# Tracing substitutions in a nanobody against an IrrE N-terminal-like protein

The target is an IrrE N-terminal-like domain-containing protein from Bacillota.

Target sequence: MIKNIVVELVKKYKTNCPFALAKELNINITYEPLGQTMGYYTKDFRIKFIHINQHLIKKERIFTCAHELGHAVVHTNVNTPFLKRHTLFSVAKIEREANTFAVELLLPDSTLQEYQEASLYTLADIAGIPKKLAELKKF

Starting nanobody, numbered sequentially along the chain: QVQLVESGGGLVRTGGSLRLSCAASGSDSFALRVKWYRQAPGLQREWIATIGIDGRTDYASSVEGRFTGSRENEETVYLYLNNLEPEDTAVYYCEVRFFIGQGSYWGQGTQVTVSS

Modelled complex:
């Protein structure tokens, strides 16, 4: 499932950094003014882009990159600005999968084991994961 | 590219104080765990302090009560060295682990020399 995809990526490339993984996967990262939009993923022919709002604070930028990397890996041929063609349930599933990917990437089991004294919420906050998404972590 | 800068070392008299800093820049990671080590000539590198990602601090018994670590922000920590003694003379290193990424980073070290 999504967690297994993340575990395989981290094992192969020896990092859970979404920016480093994007580089390893030949995905371009661009920073641009996006107003209220945090980021999005596009694929133009064979070229993959993660677009990140240039005004994000660091924690938001990290989570956004991890989320869009989830689209690049799991939803490779879906251009996320154009999800209007999908049903409401299909859009929710696609976004839940990208959020699950980000949570599993930013909070690997080894980190939870290292900081067993801290709550999942505390670690999620440190990792830049929105509070309501921390419960996507699976054990 | 991550740049890790240690600073604040120097020459002080016995009983003096210094503030060391460990600052990271160029990282896309956030919140760092910092460990301080020191190495006197001819000796093994010695752990002296940990400033955790949640701000908790732990100290080696040799420095507890004299050294105080604090987190300035997600990219910078300080180590306050008080009541310094000649045996505190060493090169001081920070080892940094970011919450995301791989492995640890080491600075080049900052020299602390305590004279009689």
């Amino acid at each position: 499932m999504i967690k297994n995809i993340v575990v395989e990526l981290v094992k192969k490339y020896k990092t859970n950094c979404p920016f480093a993984l994007a580089k390893e996967l030949n995905i371009n990262i661009t920073y641009e003014p996006l107003g209220q939009t945090m980021g999005y993923y596009t694929k133009d022919f064979r070229i993959k882009f993660i677009h990140i709002n240039q005004h994000l604070i660091k924690k938001e930028r990290i989570f956004t990159c991890a989320h869009e990397l989830g689209h690049a890996v799991v939803h490779t041929n879906v251009n996320t600005p154009f999800l209007k063609r999908h049903t409401l349930f299909s859009v929710a599933k696609i976004e839940r999968e990208a959020n699950t990917f980000a949570v599993e990437l930013l909070l690997p089991d080894s980190t939870l084991q290292e900081y067993q004294e801290a709550s999942l919420y505390t670690l999620a906050d440190i990792a830049g994961i929105p509070k309501k998404l921390a419960e996507l972590k699976k054990f | 590219q991550v740049q890790l800068v240690e600073s604040g070392g120097g020459l002080v008299r016995t009983g003096g104080s210094l503030r060391l800093s460990c600052a990271a820049s160029g990282s896309d990671s956030f919140a760092l765990r910092v460990k301080w080590y020191r190495q006197a000539p001819g000796l093994q590198r010695e752990w002296i302090a940990t400033i955790g990602i949640d701000g908790r601090t732990d100290y080696a018994s040799s420095v507890e009560g004299r050294f105080t670590g604090s987190r300035e922000n997600e990219e910078t920590v300080y180590l306050y060295l008080n009541n310094l003694e000649p045996e505190d003379t060493a090169v001081y290193y920070c080892e940094v682990r970011f919450f995301i990424g791989q492995g640890s980073y080491w600075g080049q070290g900052t020299q602390v020399t305590v004279s009689s």

Every structure and outcome here is a computed prediction, and none was measured in a laboratory.

## Trial 1: F30K+F99V+G101K

This variant scored far below the starting nanobody, which remained the template, the best design so far. Originally, binder F30 in CDR1 lay against target K58, K59 and I62, while CDR3's F99 covered target L107, T111, L123, I126 and A127. G101 made a backbone hydrogen bond to target N16. The variant could not be placed reliably. Losing both aromatic rings and bringing positive charge near the target's lysines were plausible causes.

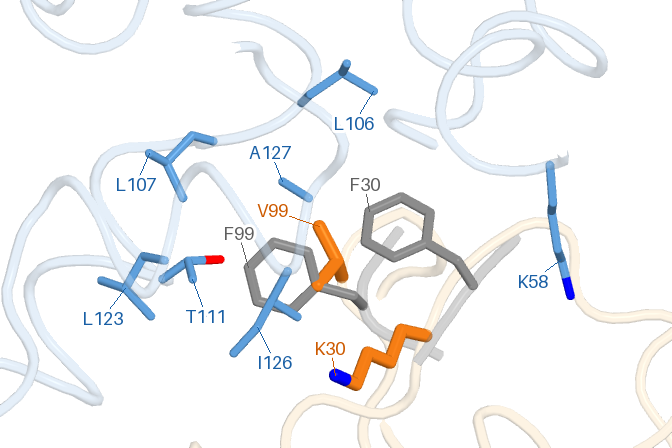
F99V and F30K near target K58, L107 and I126, with old side chains gray, new ones orange and target residues blue. The close-ups each come from a single predicted structure, whose polar contacts are dashed; only those that persist from model to model count as bonds in the text.

## Trial 2: D28P+F30K+G101K

Predicted binding was weaker, and the template stayed. Binder D28 had rested against target F19, and proline would restrict the CDR1 backbone there. The binding mode was again uncertain, even with F99 intact, which cast suspicion on the two lysines without separating them from the proline.

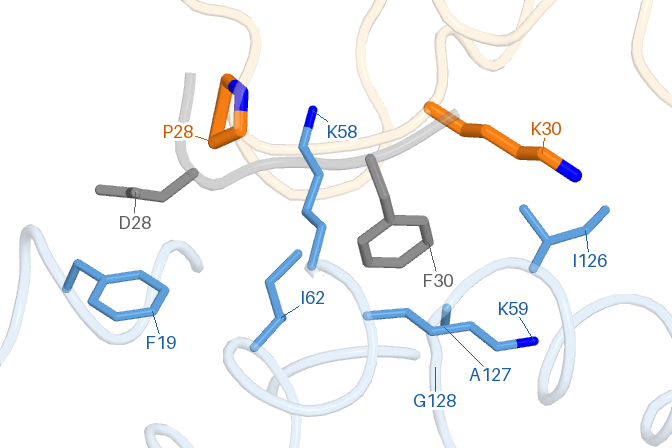
F30K and D28P beside target F19, K58, K59 and I62.

## Trial 3: I53P+F99I

The modelled interface improved greatly, and this pair entered the template. In CDR2, I53 had touched target Y115 and I126; proline kept Y115 and met A118 and L123 instead. Binder I99 retained phenylalanine's partners except L107. Elsewhere, binder R33 reached target Y115 and framework E74 reached target K59. The more compact side chains may have let the nanobody settle better, though neither was tested alone.

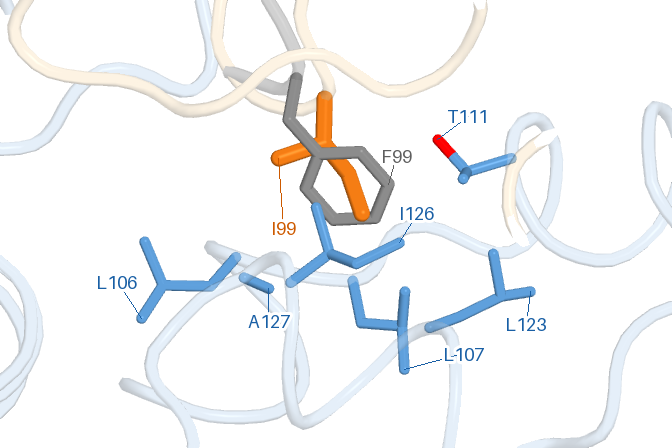
F99I among target L107, T111, L123, I126 and A127.

## Trial 4: D28H+I99L+G101K

Predicted binding fell sharply, so all three were discarded. Binder H28 still touched target F19, but L99 lost target T111 and L123, and K101 only grazed target N16. The binder's I100 lost N16, its Q102 lost a hydrogen bond to the target's K14 backbone, and the backbone bond to target K58 moved from S27 to G26. Leucine branches farther from the backbone than isoleucine and may have fitted less well.

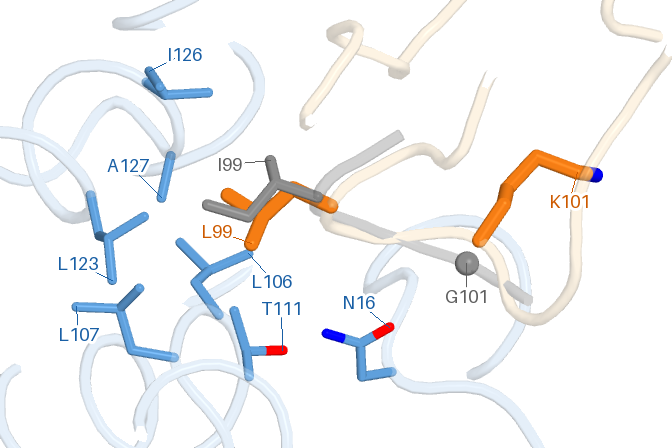
I99L and G101K with target N16, T111, L123 and I126.

## Trial 5: S27Q+I99Y

The pair scored far below the template and was dropped. Binder S27's backbone hydrogen bond to target K58 gave way to marginal contact. Y99 hydrogen-bonded to the target's L106 backbone and reached L107, but left L123 and I126. The new polar bond apparently did not offset the lost anchor and nonpolar contacts.

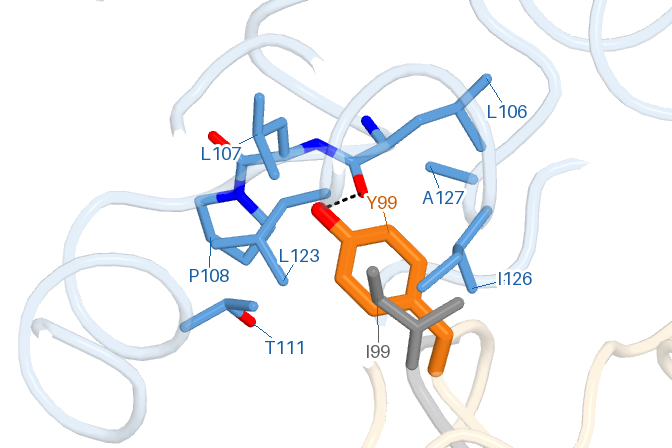
I99Y near target L106, L107, L123 and I126.

## Trial 6: L32D+P53I+Q102M

The modelled interface deteriorated, leaving the template unchanged. Binder L32 had leaned on target Y115, whereas the charged aspartate found no lasting partner. Restored I53 exchanged target L123 for I126, and M102 traded its hydrogen bond to target K14 for contacts with V10, T15 and N16. Binder R33 gained a salt bridge to target E114, but the E74 contact with target K59 and the I99 contact with target A127 disappeared. Lost packing may have outweighed the gains.

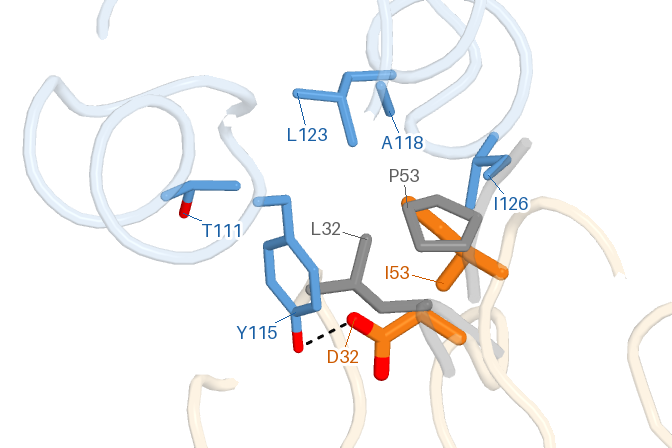
P53I and L32D beside target Y115, A118 and L123.

## Trial 7: D28N+R33K+I100K

Predicted binding was much weaker, and nothing was retained. Binder D28 and R33 had contacted target F19 and Y115, respectively, while I100 sat against target N16, C17 and L106. No dependable arrangement emerged for the variant. Burying lysine's charge at the largely nonpolar site around position 100 was a likely cost.

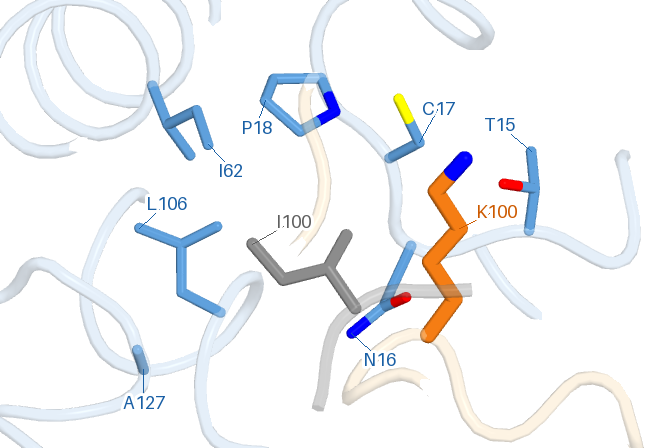
I100K near target N16, C17, I62 and L106.

## Trial 8: A31I+G52K+I100F

This combination scored above the template and replaced it. Binder F100 kept isoleucine's partners and added target I62 and A127, suggesting that the ring filled the site more fully. I31, like the alanine before it, only brushed target I126, and K52 came into faint contact with target E117. Binder I99 lost target T111, and Q102 lost its bond to target K14. The contacts pointed toward F100, although its contribution was not isolated.

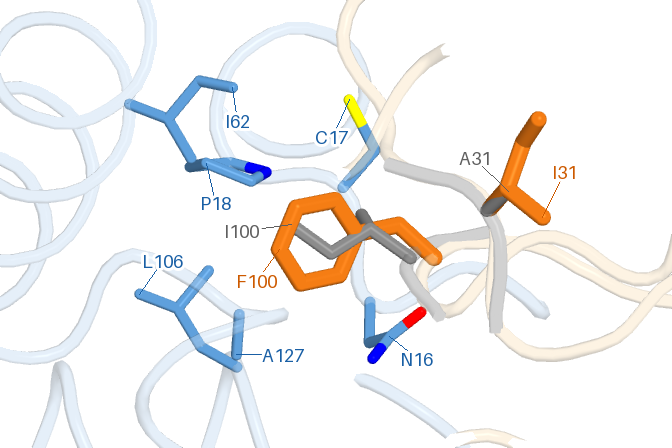
I100F and A31I, with target C17, I62, L106 and A127.

## Trial 9: S27N+S29Y+I99L

Predicted binding weakened, so the template stood. Binder S27 and S29 had both made backbone hydrogen bonds to target K58. Their replacements made neither, although G26 picked one up. Binder L99 lost target I126, and F100 exchanged target A127 for P18. Both CDR1 and CDR3 thus appeared to sit less snugly.

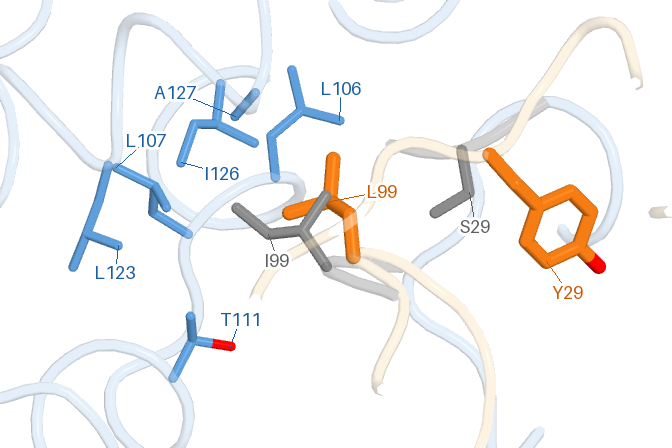
I99L and S29Y, with target L123, I126 and A127.

## Trial 10: K52G+I99A+Q102G

The modelled interface deteriorated markedly, and these substitutions were set aside. The glycines removed only fleeting contacts with target E117 and K14. Binder A99 merely skimmed target I126 and A127, where isoleucine had fitted closely, so an underfilled hydrophobic site was a reasonable explanation. A new contact between binder D54 and target A118 did not compensate.

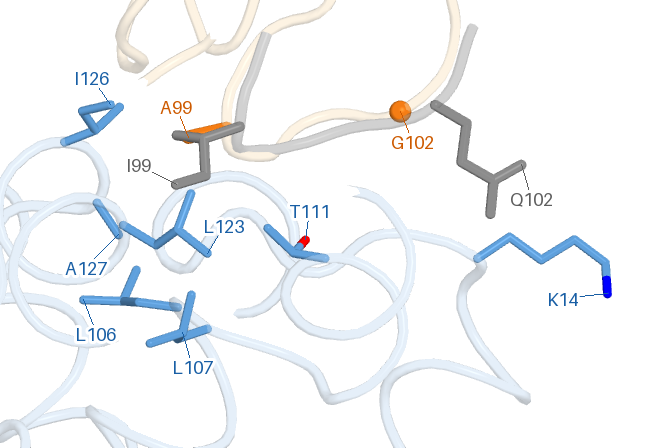
I99A and Q102G with target K14, I126 and A127.

## Trial 11: S29Y+P53S+Q102E

The variant scored far below the template and went no further. Binder Y29 reached target C17 but gave up the backbone bond to K58. Small, polar S53 lacked proline's close contact with target Y115 and L123. E102 had no stable partner, and binder F100 lost target A127. Several anchors seemed to loosen together.

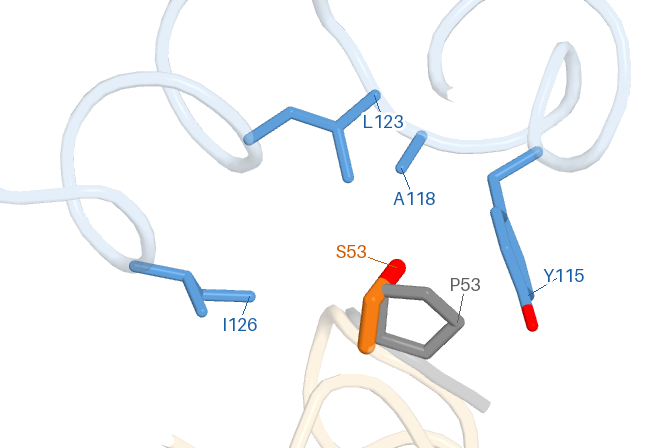
P53S beside target Y115, A118, L123 and I126.

## Trial 12: D28T+R33Y+F100L

Predicted binding was weaker, and the template was kept. Binder T28 and Y33 preserved contact with target F19 and Y115, respectively. L100 held target C17 and L106 but lost N16, I62 and A127, consistent with leucine covering less surface than the ring. Binder R97 also lost its salt bridge to target E114, while I99 regained target T111 and Q102 its bond to target K14.

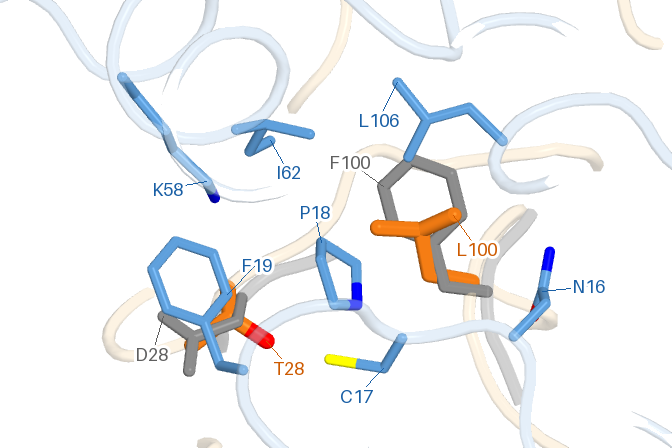
F100L and D28T near target C17, F19, I62 and L106.

## Trial 13: D28P+F30L+P53K

These substitutions scored far below the template and were rejected. Binder F30 had spanned target K58, K59, I62, I126 and A127, and P53 had rested on target Y115 and L123. The prediction settled on no trustworthy complex. A constrained CDR1, a missing ring or a charge against nonpolar surface could each have contributed.

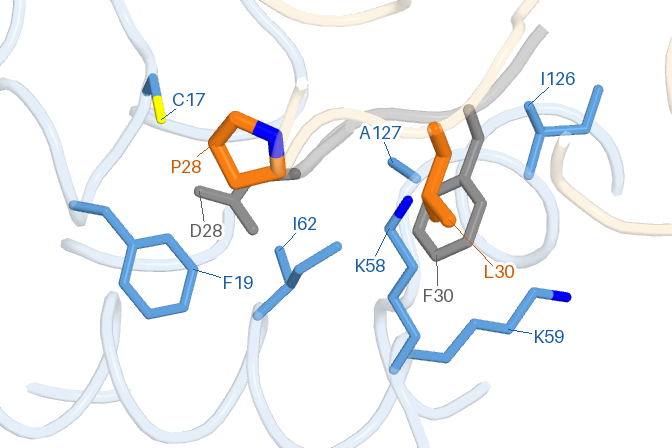
F30L and D28P with target F19, K58, I62 and I126.

## Trial 14: S29G+I99V+F100W

The modelled interface deteriorated, and the template carried on. Binder G29 kept the backbone bond to target K58, and V99 still touched target I126 and A127. W100 kept target N16 and C17 and reached P18, but lost I62, L106 and A127. Tryptophan may have been too bulky for the space that phenylalanine occupied.

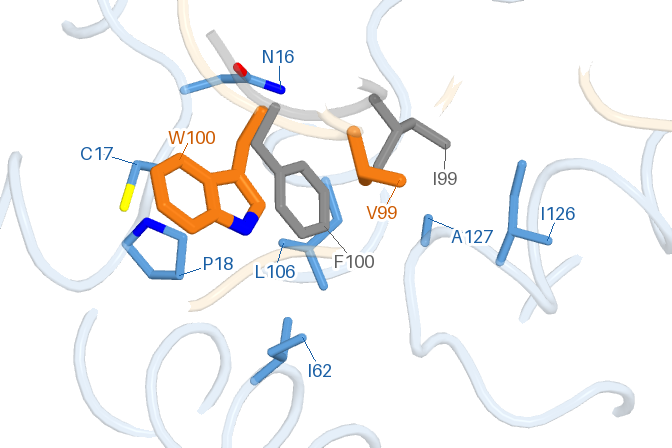
F100W and I99V among target C17, P18, I62 and I126.

## Trial 15: R97K+G101L+Q102S

Predicted binding was stronger, and all three joined the template. Binder K97 preserved arginine's salt bridge to target E114. L101 lost glycine's backbone bond to target N16, and S102 lost a marginal contact with target K14. The contacts did not explain the gain.

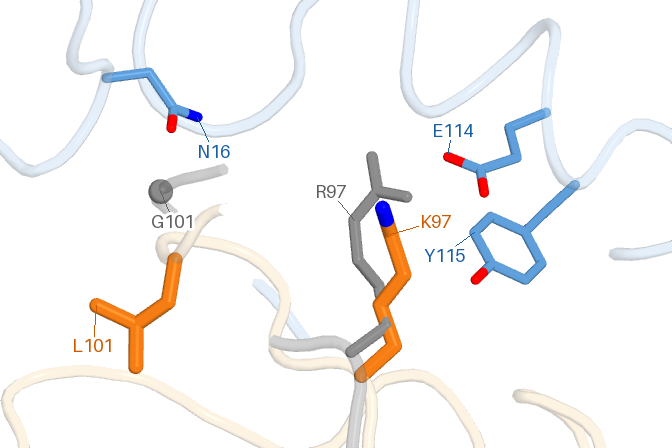
R97K and G101L near target N16, E114 and Y115.

## Trial 16: S29L+D54A+R56F

This variant scored far below the template and was not adopted. Binder L29 retained the backbone bond to target K58. In CDR2, A54 and F56 turned glancing contacts into closer ones with target T122 and E117, respectively. The contacts left the decline unexplained, though replacing arginine near a glutamate may have cost electrostatic attraction.

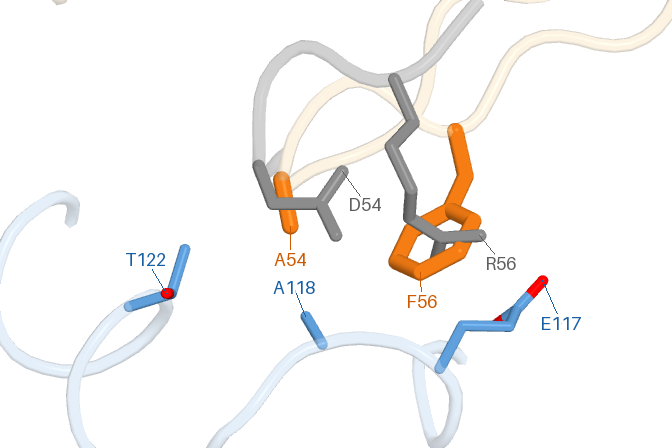
D54A and R56F beside target E117, A118 and T122.

## The resulting design

The best design came from trial 15 and carried A31I+G52K+I53P+R97K+F99I+I100F+G101L+Q102S. It scored far above the start, with a confidently predicted interface.

Final sequence: QVQLVESGGGLVRTGGSLRLSCAASGSDSFILRVKWYRQAPGLQREWIATIKPDGRTDYASSVEGRFTGSRENEETVYLYLNNLEPEDTAVYYCEVKFIFLSGSYWGQGTQVTVSS

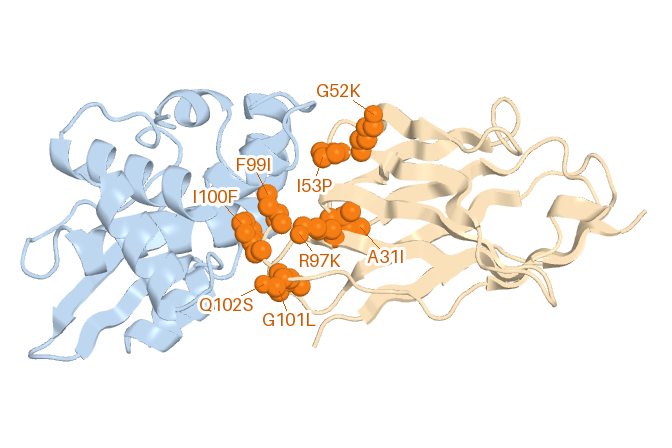
The final complex, with the target pale blue, the binder pale orange and side chains that differ from the start as orange spheres.

## What this target wants from a binder

The predictions favored a hydrophobic center with well-matched side chains: phenylalanine at binder position 30 against target K58, K59, I62 and I126, isoleucine at 99 against target I126 and A127, and phenylalanine at 100 against target C17, I62, L106 and A127. Binder L32, R33 and the compact P53 covered target Y115.

Around that center, they favored backbone hydrogen bonds from binder S27 and S29 to target K58, and complementary charges. Binder D28, E74 and E75 paired with target R61, K59 and K58, respectively, although E74 also lay near the like-charged target D125. A basic residue at binder 97 paired with target E114.

Substitutions always came in groups, so the warnings remain inferences. The predictions argued against charges at binder positions 30, 32, 53 and 100, proline at 28, tyrosine at 29, and side chains that underfilled or crowded the sites at 99 and 100.